# Substitutions in a nanobody against a RelE/ParE family toxin

The target is a type II toxin-antitoxin system RelE/ParE family toxin from a Poribacteria bacterium.

Target sequence: MAQARVVFYRERSGQVPIQKWLEDLPKQHRRKCQLAIENLQKVGHRLKHPHVHRLTDGIYELRTRFGTNQYRILYFWYGSTIAVLTHGIAKKSSAVPQNEVQRARRRKRDFEQNPSLHTQEIG

Starting nanobody, numbered sequentially: QVQLQESGGGLVQAGGSLRLSCTYSGQNLLILRMGWFRQAPGKERETVATIGLLSSRPQYADAVKGRFTISRDNAKDTVYLEMNSLKPEDTAVYYCASATARRLGTTFDNWGQGTQVTVSS

The two are predicted to dock like this:
Amino acid sequence: MAQARVVFYRERSGQVPIQKWLEDLPKQHRRKCQLAIENLQKVGHRLKHPHVHRLTDGIYELRTRFGTNQYRILYFWYGSTIAVLTHGIAKKSSAVPQNEVQRARRRKRDFEQNPSLHTQEIG
Amino acid sequence: QVQLQESGGGLVQAGGSLRLSCTYSGQNLLILRMGWFRQAPGKERETVATIGLLSSRPQYADAVKGRFTISRDNAKDTVYLEMNSLKPEDTAVYYCASATARRLGTTFDNWGQGTQVTVSS
């Protein structure tokens, strides 16, 4: 099975929300998030519950944790092989807040309108 | 700051193999790409191989394709260069470098001190 290509969403400004979020995490927590992203790259669309969860409108959450901290990375697919990571969340309740889901939906629309502008290669 | 330490260099006969290692530490930023570069006496430093954050998109200089393999183990904060079928023209000081730039293209902005690889004929 082909691996997924993982990219980070880049804002029009050039900022990369998922990158900043990861850098702000303690090292061990960032390591756990990186492992989850590596797993998404390796497994692609075959990655299933409990590691991912489908939200709405093609938005998915990639799930991981460190200790009592539960982390979610929102992403969407572009075409069949590209996973675009929009941003990360430290979950404080039982569900991803609706405003964060809406943020991911807006980023998906922006990306689809101009993928090259909104792509941050991580390789 | 990212601190880089190379190891694994040495003297080897043509046709032989070496494995270089580079351990990185001391930085809280994501390292987007790692790379191996080399410089022979009197020559400009050249790219040997580079690799992305998730061991993605390995890239190789034409002179080393099929003989060298770059890999990255984020759990050990280490990047490797497996060098096989070594030739005398591979003799150089090999440098590990990292790129952490966020807005503009990839610029390798942290460098190790280098490790000597000598391939005898």
């Amino acid at each position: 099975m082909a691996q997924a290509r993982v990219v980070f969403y880049r804002e029009r400004s050039g900022q990369v929300p998922i990158q900043k979020w990861l850098e702000d995490l303690p090292k061990q927590h960032r390591r756990k998030c990186q492992l989850a992203i590596e797993n998404l790259q390796k497994v692609g669309h075959r990655l299933k519950h409990p590691h991912v969860h489908r939200l709405t409108d093609g938005i998915y959450e990639l799930r991981t944790r460190f200790g009592t901290n539960q982390y979610r990375i929102l992403y969407f697919w572009y075409g069949s092989t590209i996973a675009v990571l929009t941003h990360g969340i430290a979950k404080k309740s039982s569900a991803v807040p609706q405003n964060e889901v809406q943020r991911a939906r807006r980023r998906k629309r922006d990306f689809e309108q101009n993928p090259s502008l909104h792509t941050q290669e991580i390789g | 700051q990212v601190q880089l330490q190379e190891s694994g260099g040495g003297l080897v006969q043509a046709g032989g193999s070496l494995r270089l290692s580079c351990t990185y530490s001391g930085q809280n930023l994501l390292i987007l790409r790692m790379g191996w570069f080399r410089q022979a006496p009197g020559k400009e430093r050249e790219t040997v191989a580079t690799i992305g954050l998730l061991s993605s998109r390995p890239q190789y200089a034409d002179a080393v394709k099929g003989r060298f393999t770059i890999s990255r183990d984020n759990a050990k904060d280490t990047v490797y260069l497996e060098m096989n079928s070594l030739k005398p023209e591979d003799t150089a000081v090999y440098y590990c470098a990292s790129a952490t730039a966020r807005r503009l293209g990839t610029t390798f902005d942290n460098w190790g001190q280098g490790t000597q690889v000598t391939v005898s004929s």

Every structure and outcome here is a computer prediction, with nothing measured in a lab.

## Round 1: Leu30→Thr and Arg103→Lys

Q: The binder's CDR1 Leu30 rests against target Phe8, Gln19, Leu22 and Glu23, while CDR3 Arg103 grazes target Arg10 and Ser13. What do threonine and lysine do?

A: Predicted binding is weaker, so the starting design remains the template. No reliable pose emerges, but threonine may be too short and polar to replace leucine's packing.

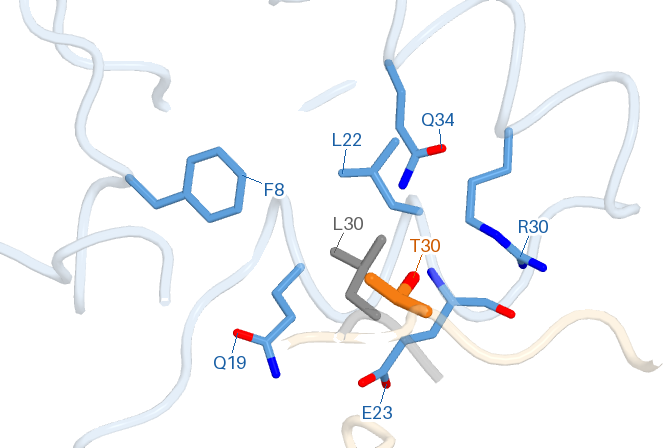
Leu30→Thr (old side chain gray, new orange) is shown near target Phe8, Gln19, Leu22 and Glu23 (blue). In every panel, a dashed line is a polar contact in that particular model; the text counts only contacts that most of the models share.

## Round 2: Leu54→Arg and Arg102→His

Q: CDR2 Leu54 nestles among target Val6, Ile37, Glu38, Gln41 and Ile122, and CDR3 Arg102 forms a salt bridge with target Glu23. How do arginine and histidine fare?

A: The pair is predicted to destabilize the complex greatly and is dropped. The binder's placement is uncertain, though burying a charge and giving up a salt bridge could both hurt.

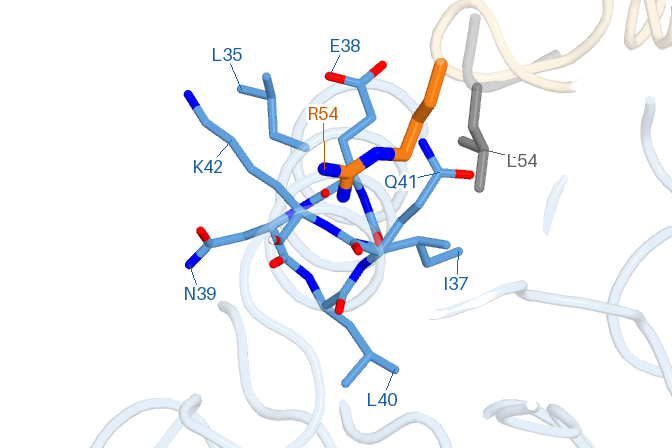
Leu54→Arg is overlaid on the template's pose near target Ile37, Glu38 and Gln41.

## Round 3: Leu32→Tyr and Arg33→Leu

Q: In CDR1, Leu32 only brushes target Gln19, Gln120 and Ile122, while Arg33 hydrogen-bonds to the backbone of target Gly123. What follows with tyrosine and leucine?

A: Predicted binding is stronger, and this becomes the template. Tyr32 packs against target Phe8, Gln19, Gln120 and Ile122 and hydrogen-bonds to Gln19, while Leu33 loses the bond to Gly123. The ring's reach may outweigh that loss, though neither substitution is tested alone.

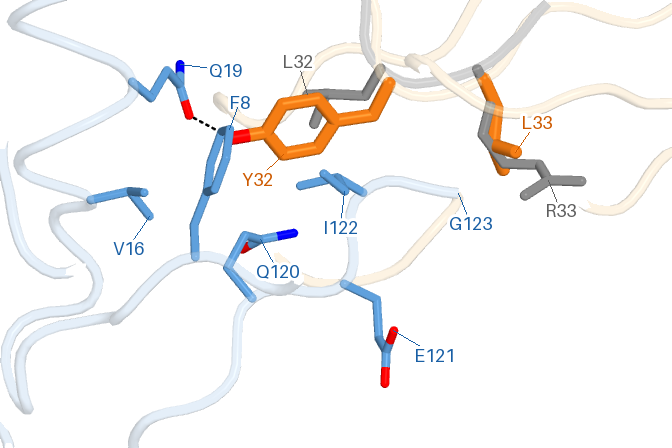
Leu32→Tyr and Arg33→Leu appear with target Phe8, Gln19, Ile122 and Gly123.

## Round 4: Leu29→Val and Leu54→Phe

Q: CDR1 Leu29 skims target Glu23, and binder Leu54 fills the site around target Val6, Ile37 and Ile122. What if the first shrinks and the second becomes aromatic?

A: Predicted binding is essentially unchanged, and the template stays. Val29 remains peripheral, while Phe54 lies against target Phe8, Gln34, Ile37, Glu38 and Ile122. The site seems to accept a larger hydrophobic group.

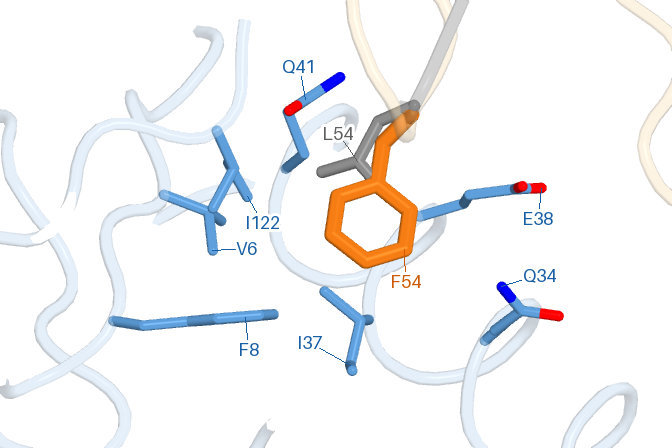
Leu54→Phe sits among target Phe8, Gln34, Ile37 and Ile122.

## Round 5: Tyr32→Ile and Leu33→Pro

Q: Binder Tyr32 spans target Phe8, Gln19, Gln120 and Ile122, while its neighbor Leu33 hardly reaches target Gly123. What comes of isoleucine and proline?

A: Predicted binding is far weaker, so both are discarded. There is no dependable pose to inspect. Isoleucine lacks tyrosine's ring and hydroxyl, and proline may distort the backbone.

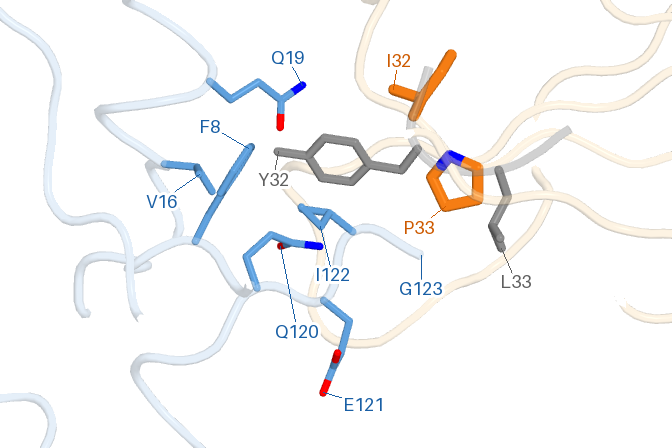
Tyr32→Ile and Leu33→Pro are drawn with target Phe8, Gln19, Ile122 and Gly123.

## Round 6: Leu29→Tyr and Ala101→Ser

Q: Binder Leu29 lightly touches target Glu23, as CDR3 Ala101 does target Gln19 and Gln120. What do two hydroxyl-bearing side chains do here?

A: The complex is predicted to be about as stable, leaving the template in place. Tyr29 still only grazes target Glu23 and Ser101 finds no lasting partner, so neither appears to add anything.

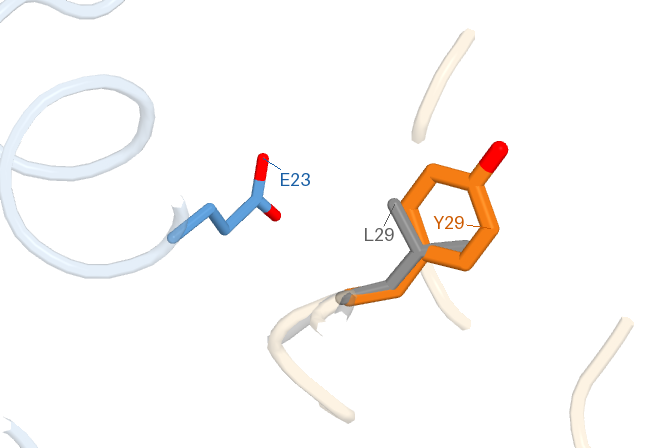
Leu29→Tyr is shown beside target Glu23.

## Round 7: Leu30→Gly and Arg57→Gln

Q: Binder Leu30 leans on the target helix carrying Gln19, Leu22 and Glu23. CDR2 Arg57 hydrogen-bonds to the backbone of target Gly123 but sits near the like-charged target Arg5. How do glycine and glutamine compare?

A: A large destabilization is predicted, and the template stands. No convincing pose results. Losing leucine's packing plausibly costs more than any relief from charge repulsion, although the shorter Gln57 could also contribute.

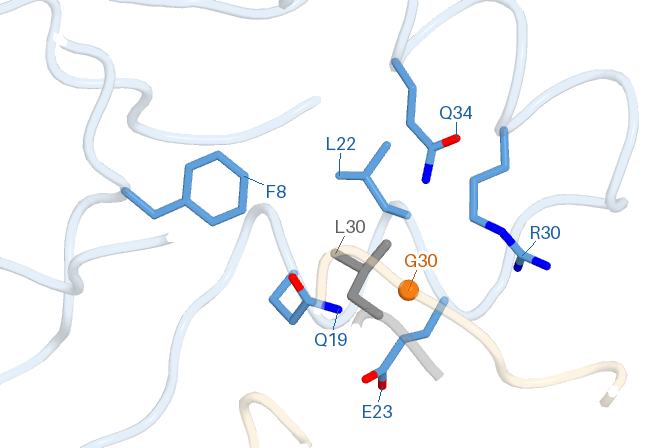
Leu30→Gly appears with target Gln19, Leu22 and Glu23.

## Round 8: Leu29→Phe and Ser56→Leu

Q: Binder Leu29 makes glancing contact with target Glu23, and CDR2 Ser56 with target Gln41 and Gly123. What happens when both grow?

A: Predicted binding weakens, so neither is kept. Phe29 stays marginal, Leu56 packs against target Gln41, and binder Asp77 gains a salt bridge with target Arg31. These added contacts do not explain the decline.

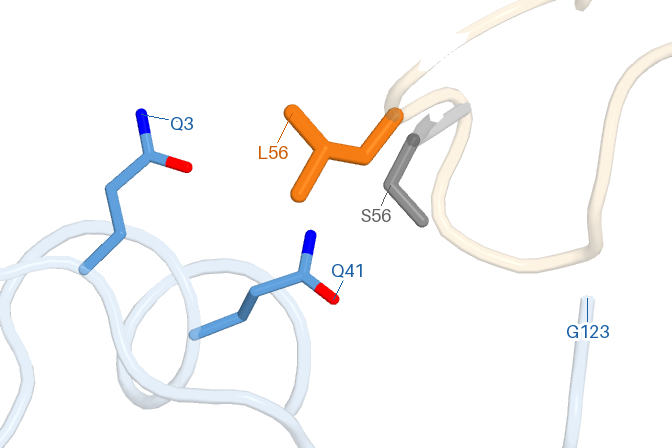
Ser56→Leu is drawn near target Gln3, Gln41 and Gly123.

## Round 9: Gly52→Asp and Leu54→Ile

Q: CDR2 Gly52 just reaches target Ile122 and Gly123, while binder Leu54 contacts the patch around target Val6, Ile37 and Ile122. What do aspartate and isoleucine bring?

A: They are predicted to destabilize the complex severely and are set aside. Without a trustworthy pose, the cause is open: aspartate may crowd the target's tail, and isoleucine's branch near the backbone may fit poorly.

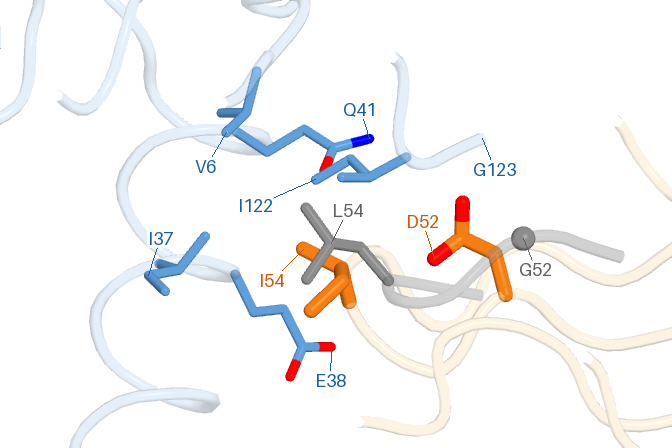
Gly52→Asp and Leu54→Ile appear with target Val6, Ile37, Ile122 and Gly123.

## Round 10: Ser55→Thr and Ser56→Gly

Q: In CDR2, Ser55 has no consistent target contact, and Ser56 skims target Gln41 and Gly123. What results from threonine and glycine?

A: The pair is predicted to stabilize the complex and enters the template. Thr55 packs against target Gln41 and Ile122, hydrogen-bonding to Gln41 through its own backbone and also to the backbone of target Gly123. Binder Leu54 trades target Val6 for Phe8 and Gln34, while binder Leu53 releases target Ile122. Gly56 makes no lasting contact, but its flexibility may help the loop resettle.

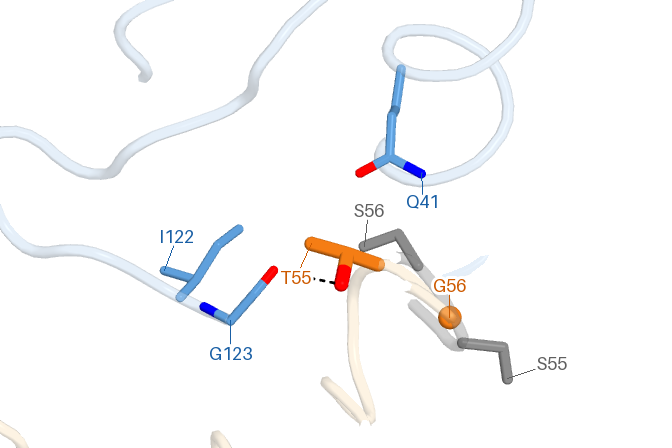
Ser55→Thr and Ser56→Gly are shown near target Gln41, Ile122 and Gly123, with the old binder overlaid on the new pose.

## Round 11: Thr55→Tyr and Arg57→Tyr

Q: Binder Thr55 and Arg57 both hydrogen-bond to target Gln41 and Gly123. How do two tyrosines perform?

A: Predicted binding is much weaker, and the template holds. Tyr55 packs broadly and bonds to the backbone of target Val6, while Tyr57 bonds to target Gln3. The earlier hydrogen bonds vanish and CDR1 loses some packing, suggesting that the rings disturb a close fit.

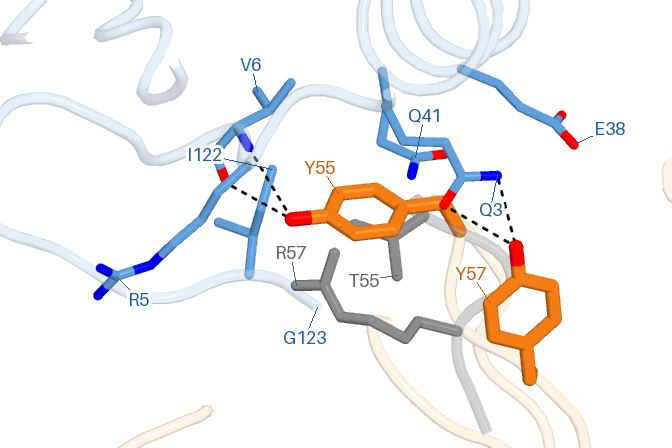
Thr55→Tyr and Arg57→Tyr are drawn with target Gln3, Val6, Gln41 and Gly123.

## Round 12: Tyr32→Val and Leu54→Gly

Q: Binder Tyr32 and Leu54 both press against target Phe8 and Ile122. What is the effect of valine and glycine?

A: Predicted binding becomes far weaker, and the variant is dropped. Its pose is unresolved, but the smaller residues probably leave this hydrophobic patch poorly covered.

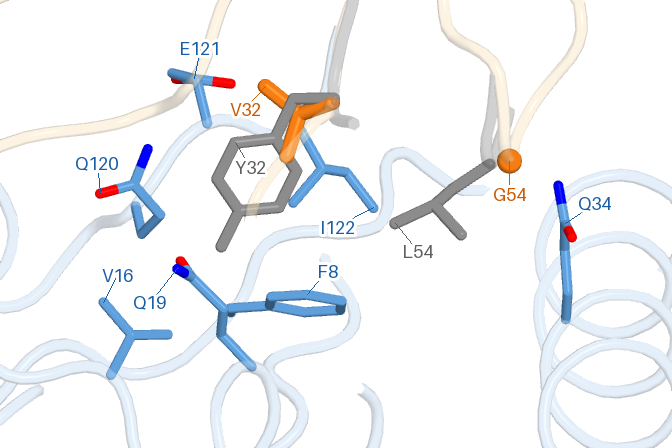
Tyr32→Val and Leu54→Gly are overlaid on the template's pose near target Phe8, Gln19, Gln34 and Ile122.

## Round 13: Ala101→Leu and Thr106→Ile

Q: Neither Ala101 nor Thr106 in CDR3 touches the target consistently. What changes with leucine and isoleucine?

A: Predicted binding is far stronger, making this the template. Leu101 reaches target Val16, Gln19 and Gln120, and Ile106 meets target Ile122. Binder Asn28 also gains hydrogen bonds to target Arg30, though binder Tyr32 loses target Gln120 and binder Arg57 its bond to target Gln41. Together, the nonpolar side chains likely extend the buried surface.

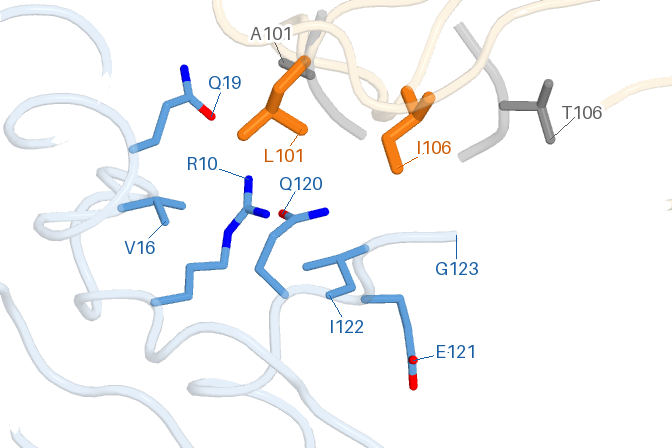
Ala101→Leu and Thr106→Ile appear with target Val16, Gln19, Gln120 and Ile122.

## Round 14: Thr55→Asp and Leu101→Tyr

Q: Binder Thr55 sits against target Gln41, Ile122 and Gly123, and binder Leu101 against target Val16, Gln19 and Gln120. How do aspartate and tyrosine fare?

A: The pair is predicted to destabilize the complex sharply and is not retained. No clear pose forms. Aspartate might be repelled by the target's terminal carboxylate, and tyrosine might be too bulky.

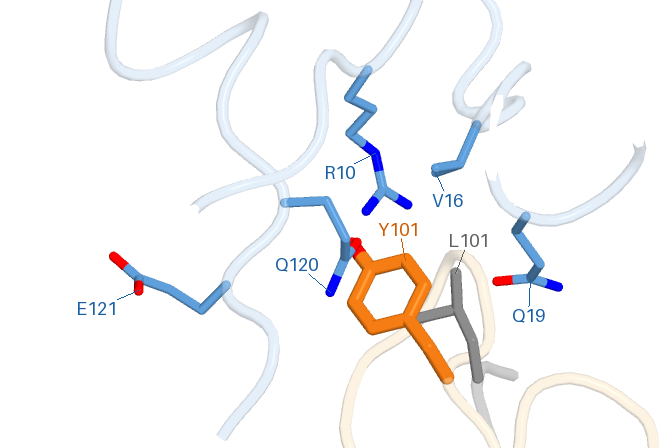
Leu101→Tyr is overlaid on the template's pose near target Val16, Gln19 and Gln120.

## Round 15: Asn28→Lys and Leu54→Val

Q: CDR1 Asn28 hydrogen-bonds to target Arg30, while binder Leu54 contacts target Phe8, Gln34 and Ile122. What do lysine and valine do?

A: Much weaker binding is predicted, so the template stays. Lys28 leaves target Arg30, perhaps through charge repulsion, and merely brushes target Glu23. Val54 packs only against target Ile37, apparently lacking leucine's reach, and binder Leu30 loses target Leu22.

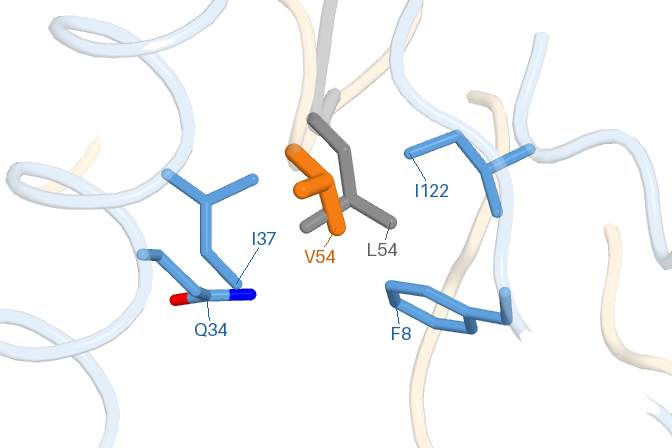
Leu54→Val is shown among target Phe8, Gln34, Ile37 and Ile122.

## The design with Tyr32, Leu33, Thr55, Gly56, Leu101 and Ile106

The best design combines the substitutions from rounds 3, 10 and 13, and its predicted binding is far stronger than the starting nanobody's.

Final sequence: QVQLQESGGGLVQAGGSLRLSCTYSGQNLLIYLMGWFRQAPGKERETVATIGLLTGRPQYADAVKGRFTISRDNAKDTVYLEMNSLKPEDTAVYYCASATLRRLGITFDNWGQGTQVTVSS

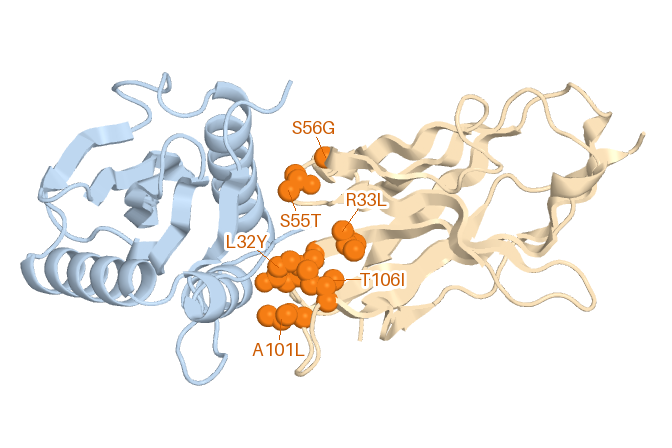
The final complex shows the target in pale blue, the binder in pale orange and the substituted side chains as orange spheres.

## What this target wants from a binder

The predictions favor hydrophobic cover around target Phe8 and Ile122, supplied by binder Tyr32, Leu54 and Ile106, with leucines at binder positions 30 and 101 packing near target Gln19. They also favor a compact Thr55–Gly56 pair near target Gln41 and Gly123. Polar contacts complete the modelled interface: binder Asn28 with target Arg30, binder Arg57 with target Gly123, and salt bridges from framework Arg72 and Asp77 to target Glu38 and Lys27, respectively.

Because substitutions come in pairs, single-position lessons are tentative. On the binder, the predictions disfavor shrinking 30 or 32, placing charge at 28, 52, 54 or 55, and adding bulky hydrophobic or aromatic groups at 55 to 57. Position 54 appears to tolerate phenylalanine, whereas every variant with glycine, valine or isoleucine there is predicted to bind far more weakly.